# Shaping a minibinder against a GNAT acetyltransferase

The target is a GNAT family N-acetyltransferase from Bacillota. Its binding site spans several loops and strands, with nonpolar side chains bordered by charged ones.

Target sequence: MKEIYETERLILRVLDKSHGDLVLDYYLRNKSFLEEWEPKRSEEFYTKEYQEEQLDKELSDINNKRSFKLWIFIKEDRSRIIGSVSFTNIIWGAFLFCYLGYKLDKDEINKGYMTEAVKKGVEIAFNEFGLHRIEANIMPRNKASLRVVDKLGFYNEGMAYKYLIINDKWEDHIHMVLLNENR

The starting design is a 65-residue minibinder that meets this site with two helices: MDPSAKRERGVQLIHEFDFLSRAAQILLDSAERNGGKMTEAEREAMVSILELMVDVIEEFEKVFR

The predicted pose of the binder on its target:
Amino acid sequence: MKEIYETERLILRVLDKSHGDLVLDYYLRNKSFLEEWEPKRSEEFYTKEYQEEQLDKELSDINNKRSFKLWIFIKEDRSRIIGSVSFTNIIWGAFLFCYLGYKLDKDEINKGYMTEAVKKGVEIAFNEFGLHRIEANIMPRNKASLRVVDKLGFYNEGMAYKYLIINDKWEDHIHMVLLNENR
Amino acid sequence: MDPSAKRERGVQLIHEFDFLSRAAQILLDSAERNGGKMTEAEREAMVSILELMVDVIEEFEKVFR
């Protein structure tokens, strides 16, 4: 895969450990915004060293074809990260499967950026990686996230009741699926 | 480390492992129906699953050790 991809308004990029400060800045700016939707993070998560280690792991996972993650920048302001899109738990062979995860910046919502970024990521997963099935697991009350995958043609395959514990509460998740018709 | 964060991360890892185990069972059930033989595509999928399961265990050890 390439290190950099472009969309109409965005740069989507593979990062390395030298970008730890950019990633840390993103998570610090968005801590409160993300907490409702994600499992709790330790204080260690909010250190430069932790984020550098995670970026090294992201590169290793790309090289070993286990996952890929793209960090999102606005073309006109590349000084800060505004989100990410990730394709994880790639199973090759008879499955050609992955999970999809994505997150944005609290100040960049409702501009179509998340849909634009996820669309590019799906194109990479289907056309460059040759995957067949992408699954996103989304809490029912996360309407913004559901709208993103709905716009991209994902369909509802069912409910996973009490799927994950988020902020000390067991949360249901909807299995949203997209299949590669050209696979 | 925050015990609540460990608990929530642990649940994530258990779900990942459970998914991988169920995927492996599908391949094993297919092989049983085919005289104990896996296709090359099924063998490749099994390698993917096993590699991901090792990653899950390594992460679990980091979190709970």
């Amino acid at each position: 895969m390439k290190e950099i991809y472009e969309t109409e308004r965005l740069i989507l990029r593979v990062l390395d450990k030298s970008h730890g400060d950019l990633v840390l800045d993103y998570y610090l700016r968005n801590k409160s915004f993300l907490e409702e939707w994600e499992p709790k993070r330790s204080e260690e998560f909010y250190t430069k060293e932790y984020q550098e280690e995670q970026l090294d792991k992201e590169l290793s996972d790309i090289n070993n074809k286990r996952s890929f993650k793209l960090w999102i920048f606005i073309k006109e302001d590349r000084s800060r990260i505004i989100g990410s899109v990730s394709f994880t738990n790639i199973i090759w062979g008879a499955f050609l499967f992955c999970y999809l995860g994505y997150k944005l910046d609290k100040d960049e919502i409702n501009k179509g950026y998340m849909t634009e970024a996820v669309k590019k990521g799906v194109e990479i997963a289907f056309n460059e990686f040759g995957l067949h099935r992408i699954e996103a697991n989304i809490m029912p009350r996360n309407k913004a996230s559901l709208r993103v995958v709905d716009k991209l043609g994902f369909y509802n395959e069912g409910m996973a009741y009490k799927y994950l514990i988020i902020n000390d509460k067991w949360e249901d998740h909807i299995h949203m699926v997209l299949l590669n018709e050209n696979r | 480390m925050d015990p609540s964060a460990k608990r929530e991360r642990g649940v994530q890892l258990i779900h990942e492992f459970d998914f991988l185990s169920r995927a492996a069972q599908i391949l094993l059930d297919s092989a049983e129906r085919n005289g104990g033989k896996m296709t090359e595509a099924e063998r490749e999928a099994m390698v993917s699953i096993l590699e991901l399961m090792v990653d899950v265990i390594e992460e679990f050890e980091k979190v709970f050790r």

All structures and changes in binding described here come from computational prediction, not from experiment. Each mutant is made from, and compared with, the best design so far, called the template. Mutations are always in the binder.

## The surface around target I91

The first mutant combines L20→T and L52→T. Binder L20 grazes target I91, while L52 rests against target R66 and N89. As a result of these mutations, predicted affinity falls sharply. No reliable pose emerges, but threonine is less hydrophobic than leucine and a poorer helix former, so both packing and folding may suffer.

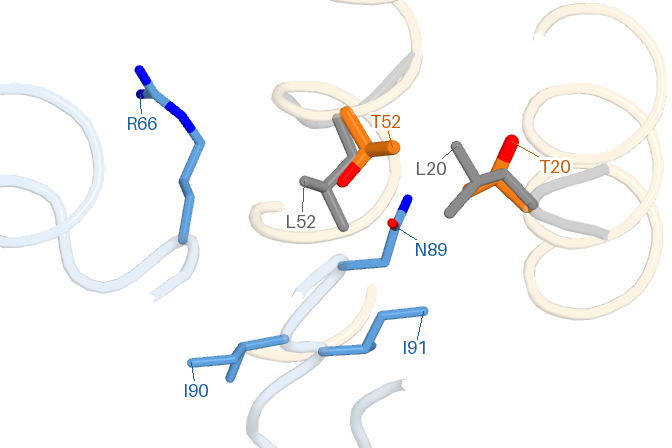
L52→T and L20→T near target R66, N89, I90 and I91, with old side chains gray, new ones orange and target residues blue. Throughout, dashed lines are the polar contacts of just the one model drawn; the text goes by what most predictions agree on, which may be fewer bonds.

Next come R7→P and F19→Y. The arginine contacts target I165, and the phenylalanine sits among target I91, F97 and Y99. With this pair, modelled binding suffers badly, and the binder cannot be placed with confidence. Proline may disrupt helix 1, or the tyrosine hydroxyl may fit poorly in a largely nonpolar patch.

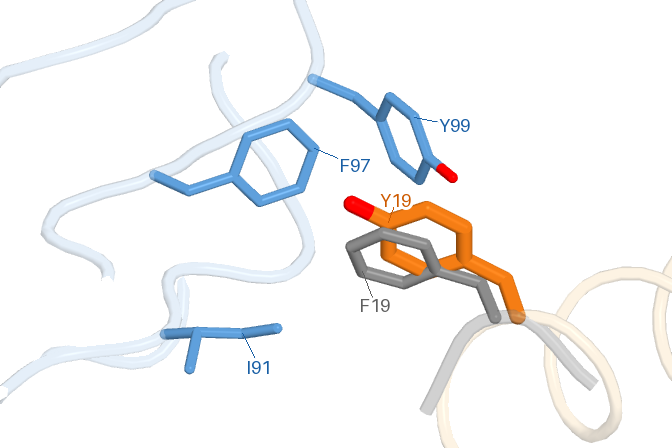
F19→Y beside target I91, F97 and Y99.

S48→G and E59→D alter helix 2. The serine touches target I91 and hydrogen-bonds to the backbone of target W92, whereas the glutamate has no steady partner. As long as both mutations are included, the binder is expected to fall far short of the template. Glycine gives up the serine's contacts, D59 only brushes target K57, and binder D55 stops packing against target R66. The missing serine and glycine's flexibility are plausible causes.

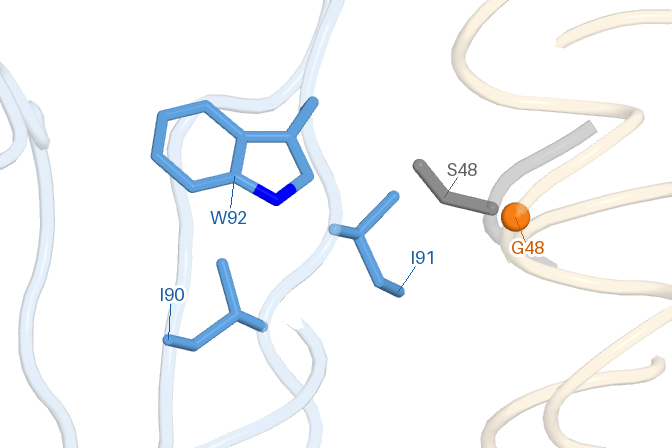
S48→G beside target I90, I91 and W92.

A23→K and A41→D replace two alanines. The first touches target F95; the second lies against target G93 and A94, sharing a backbone hydrogen bond with the latter. It seems from the prediction that this mutant binds more strongly than the template. K23 reaches target I91 as well as F95, D41 keeps the alanine's contacts, and binder E16 gains a hydrogen bond to target N89, although binder R7 loosens from target I165. Lysine's long hydrocarbon stem may cover more nonpolar surface, but neither mutation is tested alone. Both enter the template.

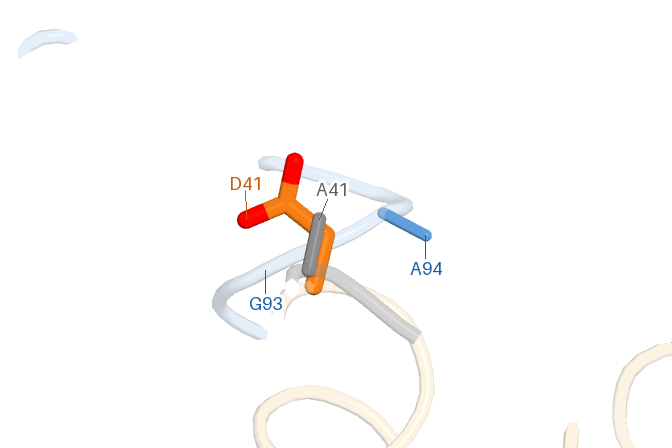
A41→D beside target G93 and A94.

## Helix 1 and the region around target I165

E8→N is paired with K23→F. Binder E8 nestles among target P39, K40, I165 and I166 and hydrogen-bonds to the target backbone at K40, N167 and D168. Binder K23 lies on target I91 and F95. The computed binding of this mutant is far weaker than the template's. F23 adds target F97, but N8 merely skims target I165 and D168, and binder S4 and A5 lose target K40. Asparagine is probably too short to reach the backbone groups that hold glutamate.

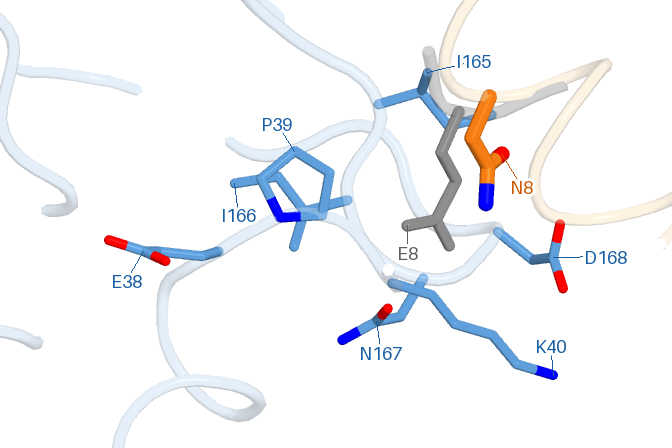
E8→N among target P39, K40 and I165 through D168.

Another mutant joins E8→Y, at the same backbone-bonded position, to H15→W. The histidine contacts target Y163 and L164 and hydrogen-bonds to the Y163 backbone. I'd call this pair a heavy loser for predicted binding. Y8 keeps much of the packing but trades glutamate's hydrogen bonds for one to the backbone of target I165. W15 touches only target Y163, and binder S4 loses its hydrogen bonds. The large rings may keep helix 1 from seating properly.

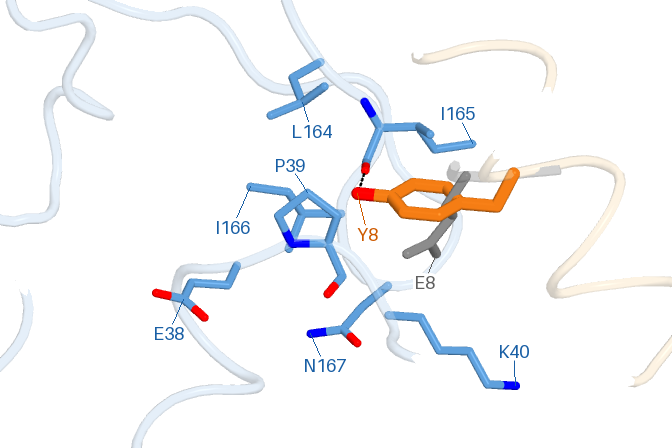
E8→Y among target P39, K40 and L164 through N167.

H15→W is then combined with V11→Y, which replaces a valine lying against target L164, I165 and W170. As a result, computed affinity drops steeply. Neither new residue touches target L164, and W15 leaves target Y163 for W170. Binder E8 also loses target P39. Excess bulk along this face of the helix is a reasonable explanation.

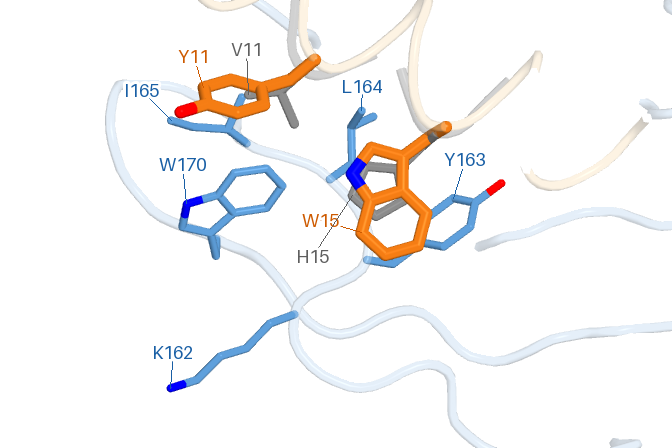
H15→W and V11→Y beside target Y163, L164, I165 and W170.

V11→Q changes the same valine, alongside R7→L at an arginine that now only grazes target I165 and W170. For this pair, predicted binding is essentially unaffected, and the template stays. L7 has no steady target contact, while Q11 retains target I165 and W170. Glutamine's flexible stem may supply enough of valine's packing.

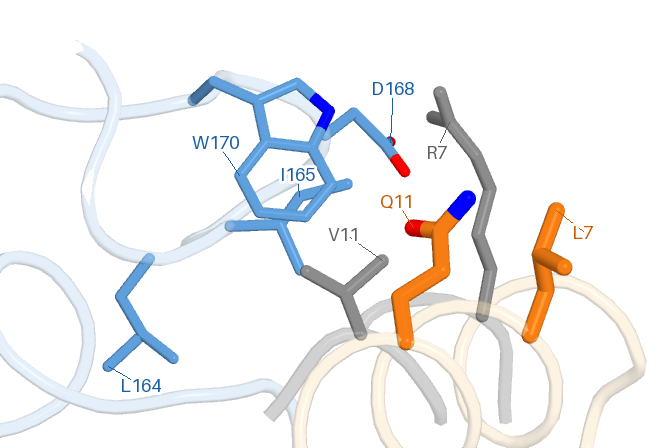
V11→Q and R7→L near target L164, I165, D168 and W170.

## The loops at target K40 and F95

E8→G removes the glutamate side chain that bonds to the target backbone, and A45→W enlarges an alanine tucked against target G93, A94 and F95. As long as it carries both, the binder is predicted to underperform the template by a wide margin. No dependable pose is found. Lost hydrogen bonds or a crowded tryptophan could each be responsible.

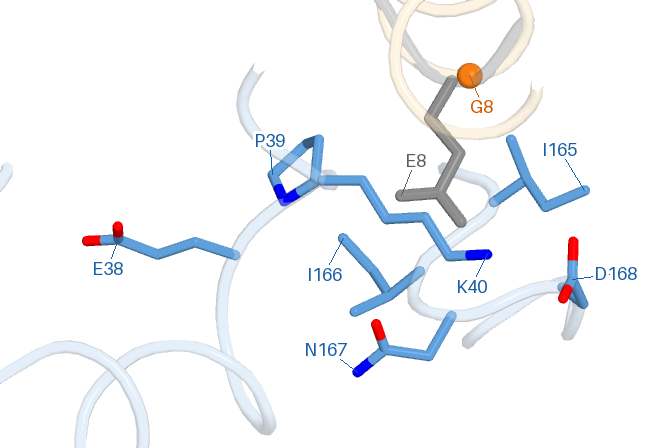
E8→G laid onto the template's pose, near target P39, K40 and I165 through D168.

E8→V replaces that glutamate again, while K23→R changes the lysine on target I91 and F95. In the model, this mutant seems to bind much less strongly than the template. V8 touches target P39 and I165, R23 keeps only target F95, and binder S4 lets go of target K40 and D168. Valine's side chain cannot form hydrogen bonds, which likely contributes.

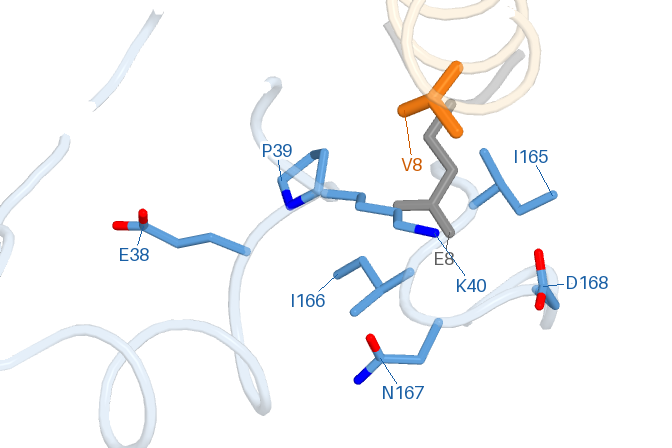
E8→V among target P39, K40 and I165 through D168.

F19→V shrinks the residue facing target I91, F97 and Y99, and A45→D replaces the alanine against target G93 through F95. This mutant's predicted binding is far weaker than the template's, and its pose is uncertain. Valine may leave a gap, while aspartate may pay heavily for shedding water beside a nonpolar loop.

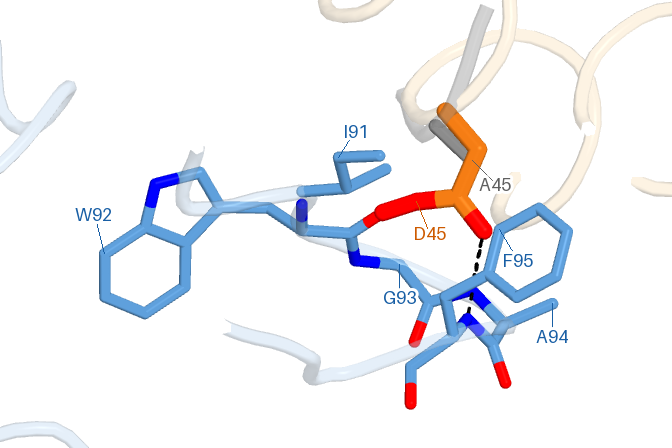
A45→D beside target I91 through F95.

## The charged rim and neighboring contacts

L20→F accompanies D55→Y. The leucine lightly touches target I91, and the aspartate forms a salt bridge with target R66, close to target D61. I'd call this pair a loser for modelled binding. F20 packs against target N89 and I91, but binder E16 and F19 lose their respective contacts with those residues. Y55 only brushes target K57, D61 and R66. The mutant appears to give up a salt bridge while merely redistributing its packing.

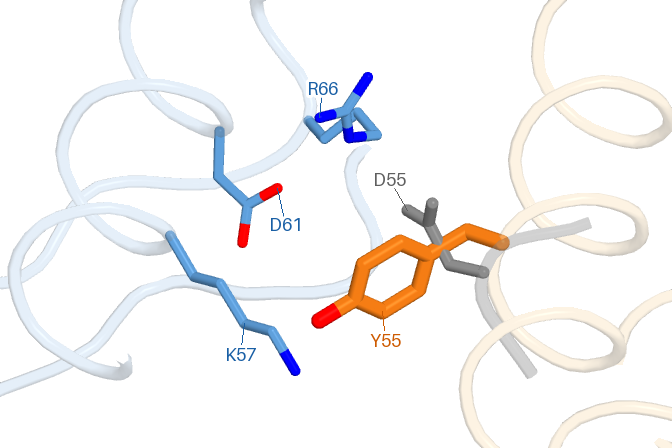
D55→Y near target K57, D61 and R66.

S4→W replaces a serine that hydrogen-bonds to target K40 and D168, and E44→S shortens a glutamate lying on target W92 and G93. As a result, expected affinity decreases greatly. W4 rests on target K40, N167 and D168, but binder E8 loses its packing on target P39 and K40, and S44 scarcely reaches its partners. The indole may unsettle helix 1 while the serine weakens the hold of helix 2.

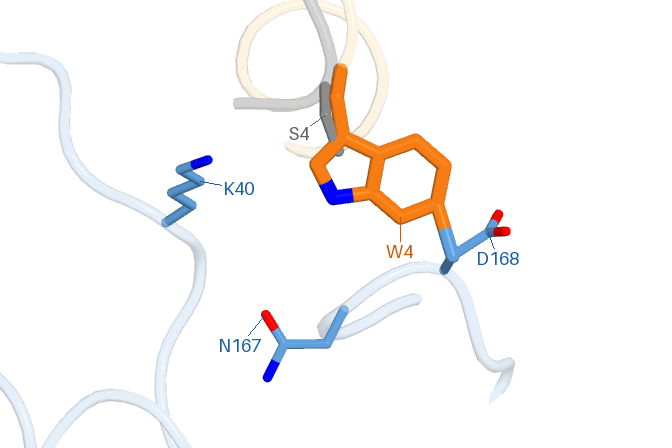
S4→W beside target K40, N167 and D168.

S4→Q changes the same serine, and H15→I replaces the histidine on target Y163 and L164. With these mutations, predicted binding improves, and both join the template. Q4 packs against target K40 and I15 against target Y163 and L164, neither keeping the old hydrogen bonds, while binder R7 gains a salt bridge to target D168. Those hydrogen bonds thus appear dispensable, and compact, nonpolar isoleucine may suit this strand better than histidine or tryptophan.

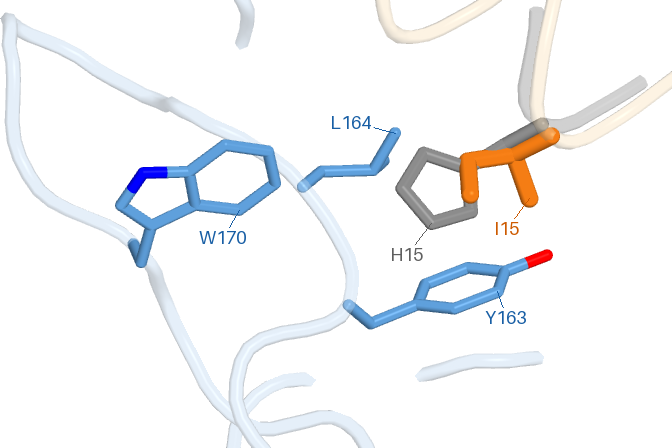
H15→I beside target Y163, L164 and W170.

A5→T and Q12→Y change an alanine touching target K40 and a glutamine touching target P39 and L164. As long as both are included, the binder is predicted to outbind the template, so they are kept. T5 extends to target R41 and S42, and Y12 retains the glutamine's partners. Broader packing may outweigh the approach of binder R9 to the like-charged target R41 and some lost packing on helix 2, although the credit cannot be divided between the mutations.

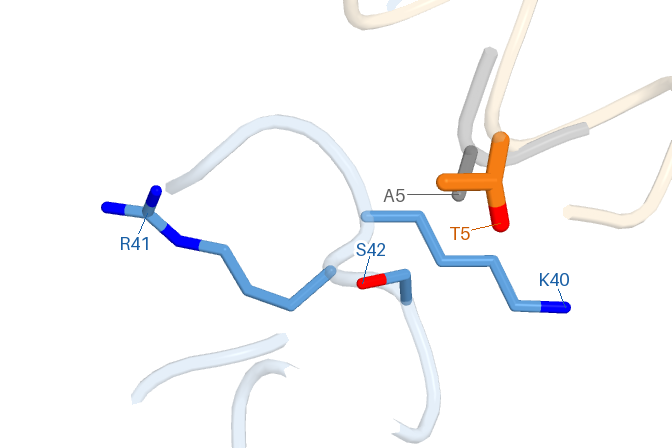
A5→T beside target K40, R41 and S42.

## The whole interface

The best design carries S4→Q, A5→T, Q12→Y, H15→I, A23→K and A41→D. It has a confidently modelled interface and is predicted to bind far better than the starting design.

Final sequence: MDPQTKRERGVYLIIEFDFLSRKAQILLDSAERNGGKMTEDEREAMVSILELMVDVIEEFEKVFR

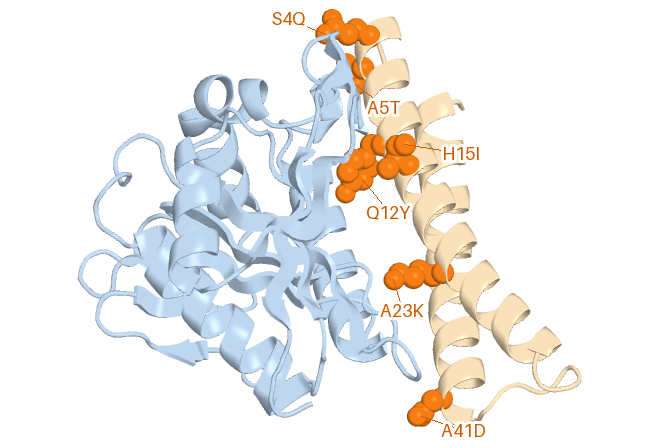
The final complex, with the target pale blue, the binder pale orange and side chains that differ from the start as orange spheres.

Because the mutations come in pairs, preferences at single positions are inferences. The predictions favor glutamate at binder position 8, bonded to the target backbone at K40, N167 and D168; every mutant lacking it fares far worse. Along the target's Y163 to I165 strand, they favor moderately sized side chains, valine or glutamine at binder position 11 and isoleucine at 15, with room for tyrosine at 12. Binder Q4 and T5 suit the loop around target K40.

Around target I91 and F95, the predictions favor an aromatic F19, a long K23, a small A45 and a hydrogen-bonding S48 in the binder, flanked by D41, E44 and L52, with D55 paired to target R66. They disfavor mutants that put tryptophan at binder positions 4, 15 or 45, introduce glycine or proline into the contacting helices, or press a charge against the loop from position 45.